The target is the ferrichrome ABC transporter ATP-binding protein from Synergistales.

Target sequence: MKLYAFSGLSAGYGGKTVIDGISGGIERGRITALIGPNGGGKSTLLRTLGGLGRYGGSLSFGSREVKDIPRRDFGRMVGFLPQSTSVRAAFSVYEVISLGRLPFHGALEPMRRQDDAIVLESAELAGVEHLLFRTVTELSGGERQRVLFAMTLAQRPGTFLLDEPTSALDPNHSRRIFELLRELAAEGRSVVAAVHDLNSAISYCDDFIALKDGKIRACGPVGLLDGDILRGLYGINFRRYRSEDGKIAWHPE

Starting nanobody, numbered sequentially along the chain: QLQLVESGGGLVQPGGSLRLSCEASGFINRYTTDAWYRQAPGKQRELVAFITSGGITNYADSVKGRFTISRDNAKNTVYLQMNSLRPEDTAIYYCAKYDMLSPEPGPDYWGKGTPVTVSS

In silico complex, binder last:
Amino acid sequence: MKLYAFSGLSAGYGGKTVIDGISGGIERGRITALIGPNGGGKSTLLRTLGGLGRYGGSLSFGSREVKDIPRRDFGRMVGFLPQSTSVRAAFSVYEVISLGRLPFHGALEPMRRQDDAIVLESAELAGVEHLLFRTVTELSGGERQRVLFAMTLAQRPGTFLLDEPTSALDPNHSRRIFELLRELAAEGRSVVAAVHDLNSAISYCDDFIALKDGKIRACGPVGLLDGDILRGLYGINFRRYRSEDGKIAWHPE
Amino acid sequence: QLQLVESGGGLVQPGGSLRLSCEASGFINRYTTDAWYRQAPGKQRELVAFITSGGITNYADSVKGRFTISRDNAKNTVYLQMNSLRPEDTAIYYCAKYDMLSPEPGPDYWGKGTPVTVSS
Repeated sequence: MKLYAFSGLSAGYGGKTVIDGISGGIERGRITALIGPNGGGKSTLLRTLGGLGRYGGSLSFGSREVKDIPRRDFGRMVGFLPQSTSVRAAFSVYEVISLGRLPFHGALEPMRRQDDAIVLESAELAGVEHLLFRTVTELSGGERQRVLFAMTLAQRPGTFLLDEPTSALDPNHSRRIFELLRELAAEGRSVVAAVHDLNSAISYCDDFIALKDGKIRACGPVGLLDGDILRGLYGINFRRYRSEDGKIAWHPE
Repeated sequence: QLQLVESGGGLVQPGGSLRLSCEASGFINRYTTDAWYRQAPGKQRELVAFITSGGITNYADSVKGRFTISRDNAKNTVYLQMNSLRPEDTAIYYCAKYDMLSPEPGPDYWGKGTPVTVSS
């Protein structure tokens, strides 16, 4: 069952094309990793999938063209976590996570107490409940990233678009986030994540899309990753390792 | 399929106490917030209290200090201890569960309700 389908998809920013005529699809109810070198188009593809910006070609979400979906309706279905966010206002952690509830309210409607239940549970899932009354400008980069992930969880979307959700996290917090993503997918949610750590993609994701220079170089189940694909993406050789329980890891030679 | 059954309601004098119970049967994932709602005659249903999966509690201002929500995971049961009851607490009380894995904005499961009447 397809979540996204795209044909001749082009997108960029500031008059520059970054994604250059790609075609493919993303499966519903799975975790799809976007992999490849920095500058290859992963963040641009994620923003485009999220309806953030203009695009050429076609892009459907379910049976509907993304640009034809009302922004409020799309914002209820799709949650977007950008790679890096500067928060300039002195919002509390609680207030930032509460922003995930905005798609469910009219312009002047106050937040309801049932939103508090969702906000607090989201903070617990992201491991930031102890920070709720802290100001977000006081937080480390990893703490702030977890707060923004909690905001995305509070939206309760059917689809998560995550730009390097674990890049600022230590191994314990990274594992916790990926394990939650696995459980969300097991319950029918869909995840598209830009993942820098190749071995995390192999361990936690179902499928991959390899991007380089704005083009898809390979895609499929993560089990299809091999040394030739990785060499084409990164320009170096990789050695494959297998644990006794069959887990696969790849390391640069 | 998850089912919620409330018990413990009844008639009580002002200043009295009741303990409501909500027993869940069926599958319960670990990412669930439990809540109590109430609906007085002619009024909209209101959230009285909730408890998150990690144990964080929250109360409506009208009941804070008088009501306590708690949970016994071994029995799949959520409680609402109601002390110092007032006539304005008269309502049908409903337990509810938020399933954090659901995309819906409100509670995903509701009990049928248990009536509470506070009068002389």

All structures and binding effects here are computed rather than measured, so they may be mistaken.

For N58K, in the binder's CDR2 loop, predicted binding to the target is lower. N58 hydrogen-bonds to the target's R113, while the lysine mutant has no reliably modelled complex. Putting a positive charge beside an arginine is a plausible cause. The starting sequence remains the working design.

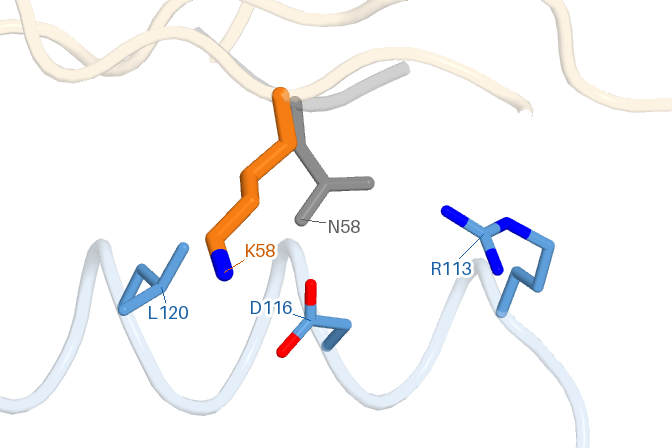
N58K, with the old side chain in gray, the new one in orange, and target residues R113, D116 and L120 in blue. Throughout, dashed lines are the polar contacts of just the one model drawn; a bond that most other predictions lack is treated as absent in the text.

Computed scoring places the CDR3 pair P105G and P107F above the working design. Position 105 gives up glancing contacts, and F107 only brushes the target's R156. Nearby, the binder's E104 gains a salt bridge to target R101 and rests against target F104, while the binder's D108 loses its bridge to R156. Removing the prolines may let the loop settle differently, though neither change can be credited alone. Both carry forward.

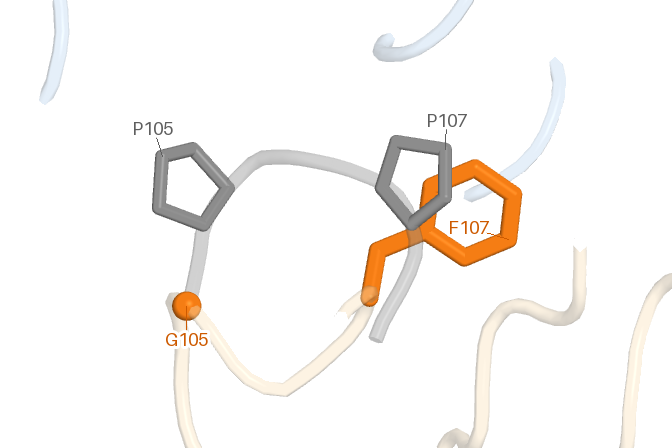
P105G and P107F, with the old binder laid onto the new pose.

In simulations of the complex, the CDR1 mutant R30N is predicted to bind less favorably than the working design. R30 forms a salt bridge with E183 on a target helix, and without it the binder's placement becomes uncertain. Asparagine probably lacks both the charge and the reach to stand in, so R30 stays.

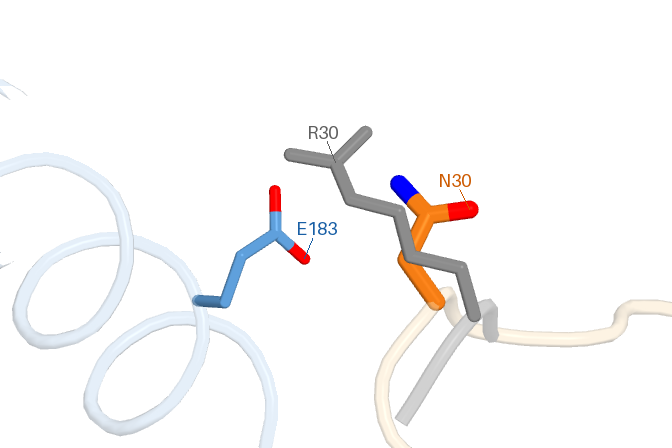
R30N beside the target's E183.

I'd call S102L, in CDR3, a predicted winner for binding. Serine and leucine make the same backbone hydrogen bonds to the target's R156 and R189, and the gains appear elsewhere. The binder's Y37 bonds to target Q114, its Y98 packs against target I118, and its D108 regains the bridge to R156. Leucine may work indirectly by shifting how the loop sits. It joins the working design.

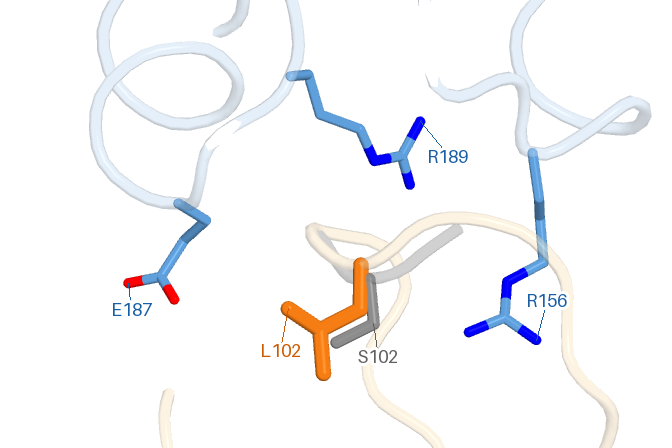
S102L with target residues R156, E187 and R189.

For T32N, in CDR1, modelled binding holds steady. Either side chain only grazes the target's E121, which may explain why one small polar residue does as well as the other. The bond from binder Y37 to target Q114 drops out at no evident cost. The working design keeps T32.

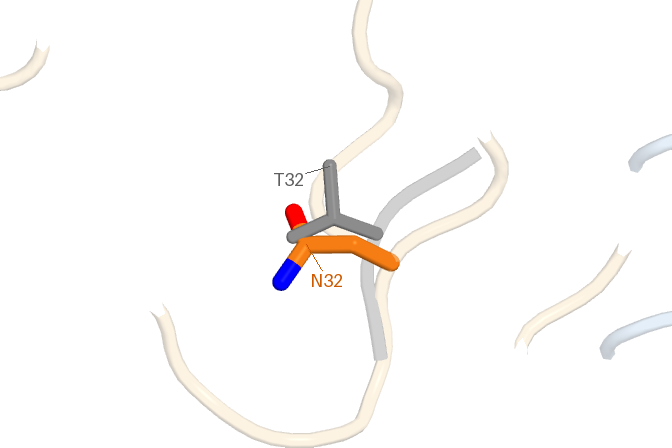
The T32N change on the binder.

Scoring puts the double mutant T33M and L101F far below the working design in predicted binding. In CDR1, T33 hydrogen-bonds to the target's E121. In CDR3, L101 lies against target E183, L184 and E187. The mutant yields no trustworthy pose. Methionine removes a hydroxyl and both replacements add bulk, so lost bonding or crowding could be responsible, but the blame can't be divided. Neither is kept.

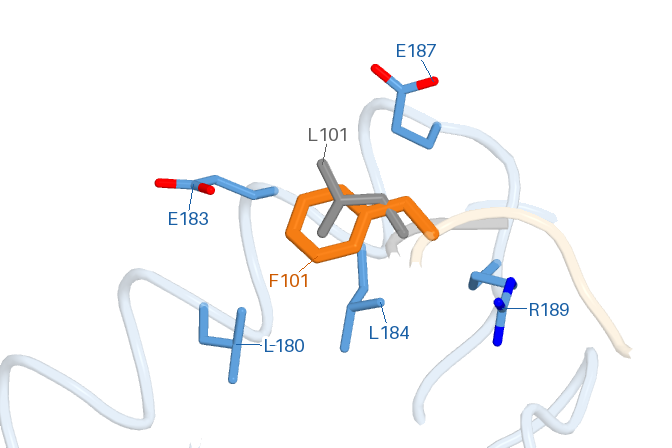
L101F among target residues L180, E183, L184, E187 and R189.

In simulations, the CDR3 mutant P103E is expected to bind about as favorably as the working design. Proline rests on the target's R189, and glutamate extends that contact to the target's loop residues P157 and G158. Touching more surface brings no clear benefit here, and the new charge finds no salt bridge. P103 stays.

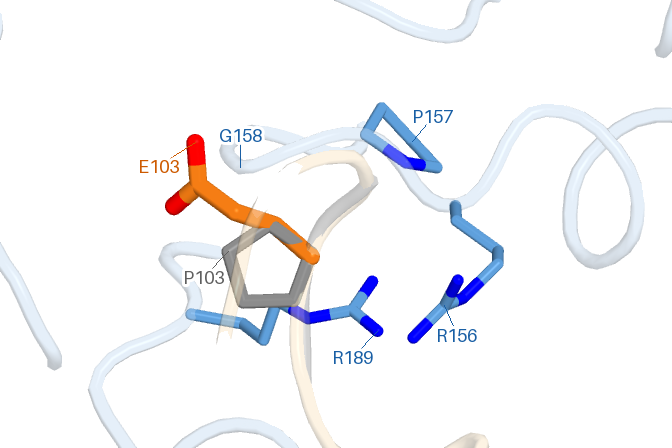
P103E alongside the target's R156, P157, G158 and R189.

I'd call L102I neutral for predicted binding. Isoleucine preserves the backbone hydrogen bonds to target R156 and R189, suggesting that a similarly sized aliphatic side chain serves equally well. The binder's Y37 and D108 lose their respective links to target Q114 and R156 without an apparent penalty. The working design retains leucine.

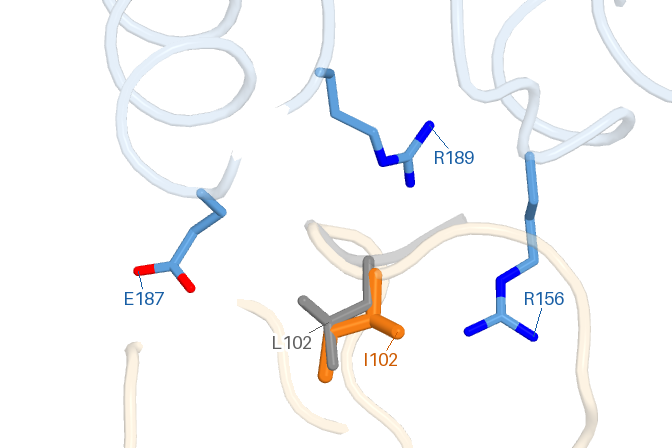
L102I near target residues R156, E187 and R189.

For Y98F together with L101S, both in CDR3, expected binding is lower. Y98 packs against the target's A117 and I118 and hydrogen-bonds to their backbone, whereas F98, lacking the hydroxyl, makes no lasting contact. S101 keeps the backbone bond to target R189 and still touches E187, but gives up leucine's packing against E183 and L184. Either loss could matter, and both changes are dropped.

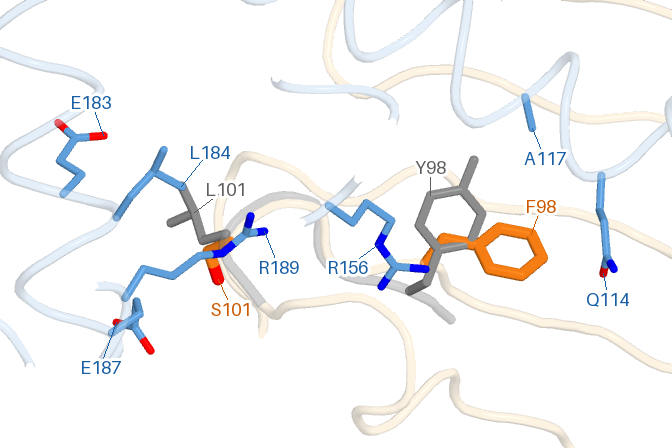
Y98F and L101S with target residues including A117, E183, L184 and E187.

Computed scoring places Y98L far above the working design. Leucine gives up tyrosine's hydrogen bonding to the target backbone and nestles against target I118 and R156, while the binder's I56 picks up contact with target L120. A compact, branched hydrophobe seems to fit here better than a long aromatic, and the hydroxyl is evidently dispensable when the shape suits. L98 is carried forward.

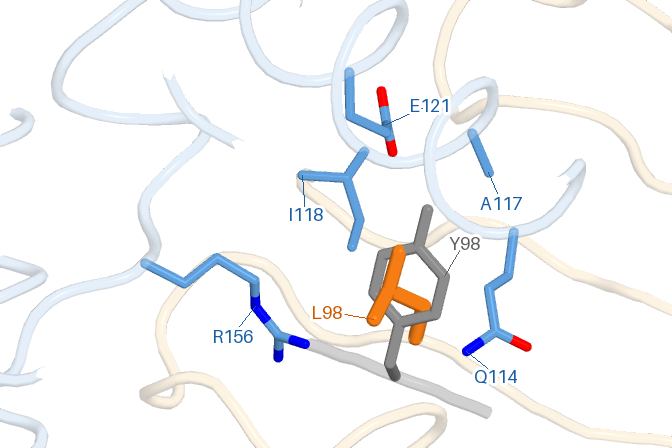
Y98L amid the target's Q114, A117, I118, E121 and R156.

In simulations, T33W is predicted to bind far less favorably than the working design. Threonine's hydroxyl bonds to the target's E121, and with tryptophan the binder can't be placed with confidence. There is probably too little room against this helix for a large side chain, which would also fit the earlier mutant containing T33M. T33 stays.

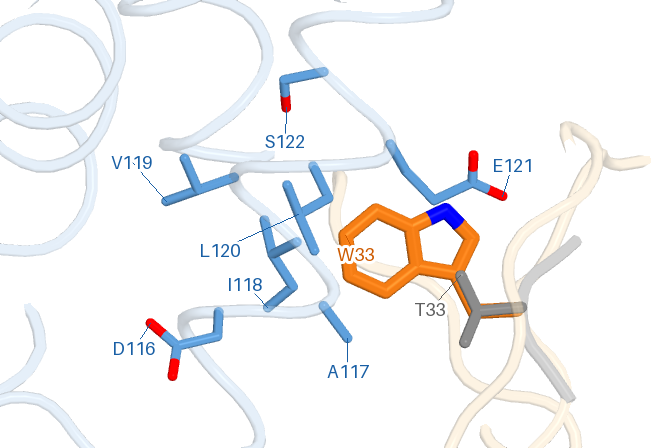
T33W laid onto the earlier design's pose, beside target residues D116 through S122.

I'd call G54K in CDR2 plus D108Q in CDR3 a predicted draw. K54 keeps glycine's backbone bond to the target's E124, packs against that residue and adds a salt bridge to target E129. Q108 trades its predecessor's bridge to target R156 for a faint touch, and the binder's Y37 and L98 also lose contacts. Gains and losses may cancel, or neither may matter much. The pair is left out.

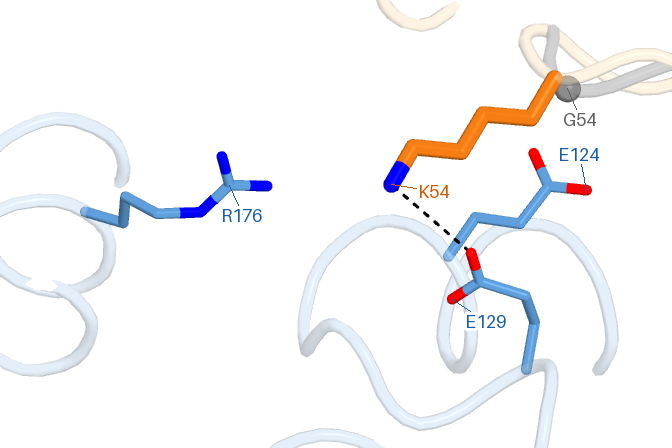
G54K with the target's E124, E129 and R176.

For M100F, in CDR3, predicted binding is about unchanged. Methionine sits against target I118, E121, L125 and R156, with a backbone bond to R189. Phenylalanine keeps all of that and also reaches S122 and L153. However, the binder's I56 comes off target L120 and its L98 comes off I118, perhaps offsetting the extra packing. M100 remains.

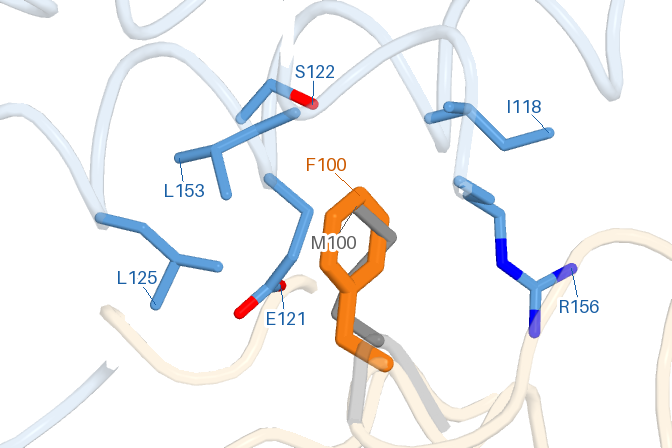
M100F among target residues I118, E121, S122, L125, L153 and R156.

Scoring of the modelled complex puts L102F below the working design. The backbone bonds to target R156 and R189 persist, and the ring even adds contact with target E187, so the contacts don't explain the drop. Leucine stays.

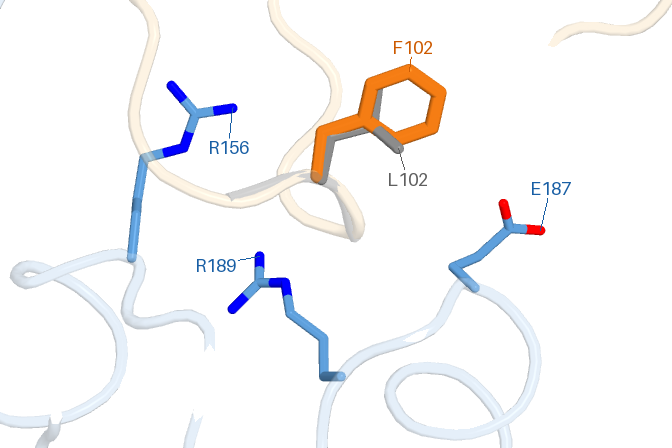
L102F next to the target's R156, E187 and R189.

In simulations, the mutant combining Y31E and L101N is expected to bind far less favorably than the working design. Y31, in CDR1, lies against target L125, L180 and E183 and hydrogen-bonds to E183, while the binder's L101 covers the neighboring L184 and E187. No dependable pose emerges for the mutant. Both changes remove hydrophobic surface, and E31 may also be repelled by E183, though their effects can't be separated. Both are discarded.

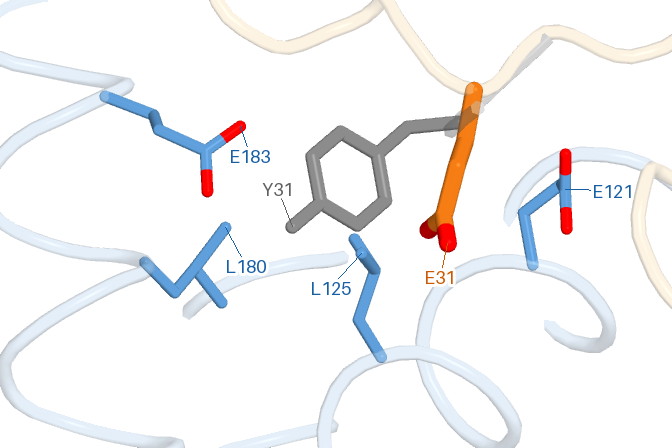
Y31E laid onto the earlier design's pose, with target residues E121, L125, L180 and E183.

I'd call D108L a predicted loser for binding. Aspartate forms a salt bridge with the target's R156, whereas leucine finds no stable contact. The binder's L98 and G106 also let go of R156, and its I56 leaves target L120. Since other mutants lose this bridge without falling behind, the cost may come from the wider loosening around a hydrophobic replacement. D108 stays.

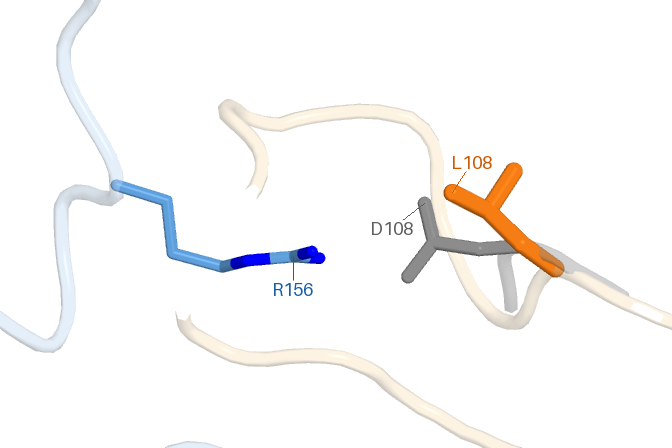
D108L beside the target's R156.

The best design overall carries Y98L, S102L, P105G and P107F. Its interface is modelled with confidence, and it ranks far above the start in predicted binding.

Final sequence: QLQLVESGGGLVQPGGSLRLSCEASGFINRYTTDAWYRQAPGKQRELVAFITSGGITNYADSVKGRFTISRDNAKNTVYLQMNSLRPEDTAIYYCAKLDMLLPEGGFDYWGKGTPVTVSS

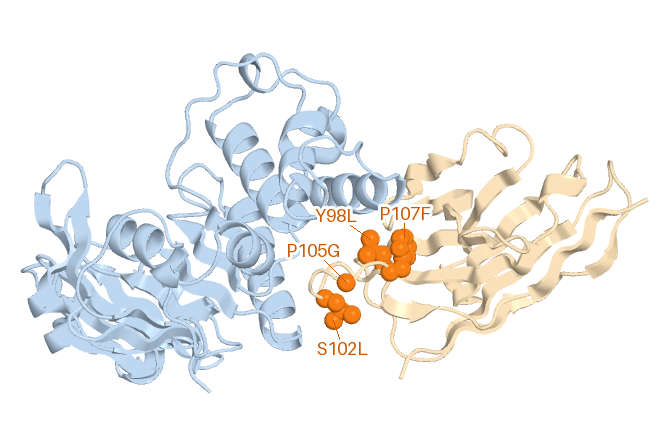
The final complex, with the target in pale blue, the binder in pale orange and the side chains that differ from the start as orange spheres.

Against this target, the predictions favor a binder that meets the charged helices with well-sized polar partners. That means a positive R30 and an aromatic, hydrogen-bonding Y31 for target E183, a small hydroxyl-bearing T33 for target E121, and a neutral N58 for target R113. Binder residues 52 to 54 add hydrogen bonds to target E121 and E124.

In CDR3, they favor a backbone that bonds to the target's R156 and R189, supported by medium-sized hydrophobes: leucine at 98, leucine or isoleucine at 102, and probably leucine at 101, which is only ever changed alongside another position. Position 100 accepts methionine or phenylalanine. G105 and F107 are preferred as a pair over the prolines, and the acidic E104 and D108 complement the target's arginines.

The predictions argue against bulk at binder position 33, lysine at 58, loss of the charge at 30, phenylalanine at 102, leucine at 108, and stripping the hydrophobic surface from 31 and 101 together. Extra contacts alone are a poor guide, and what seems to count is a side chain that fits while letting its neighbors stay seated.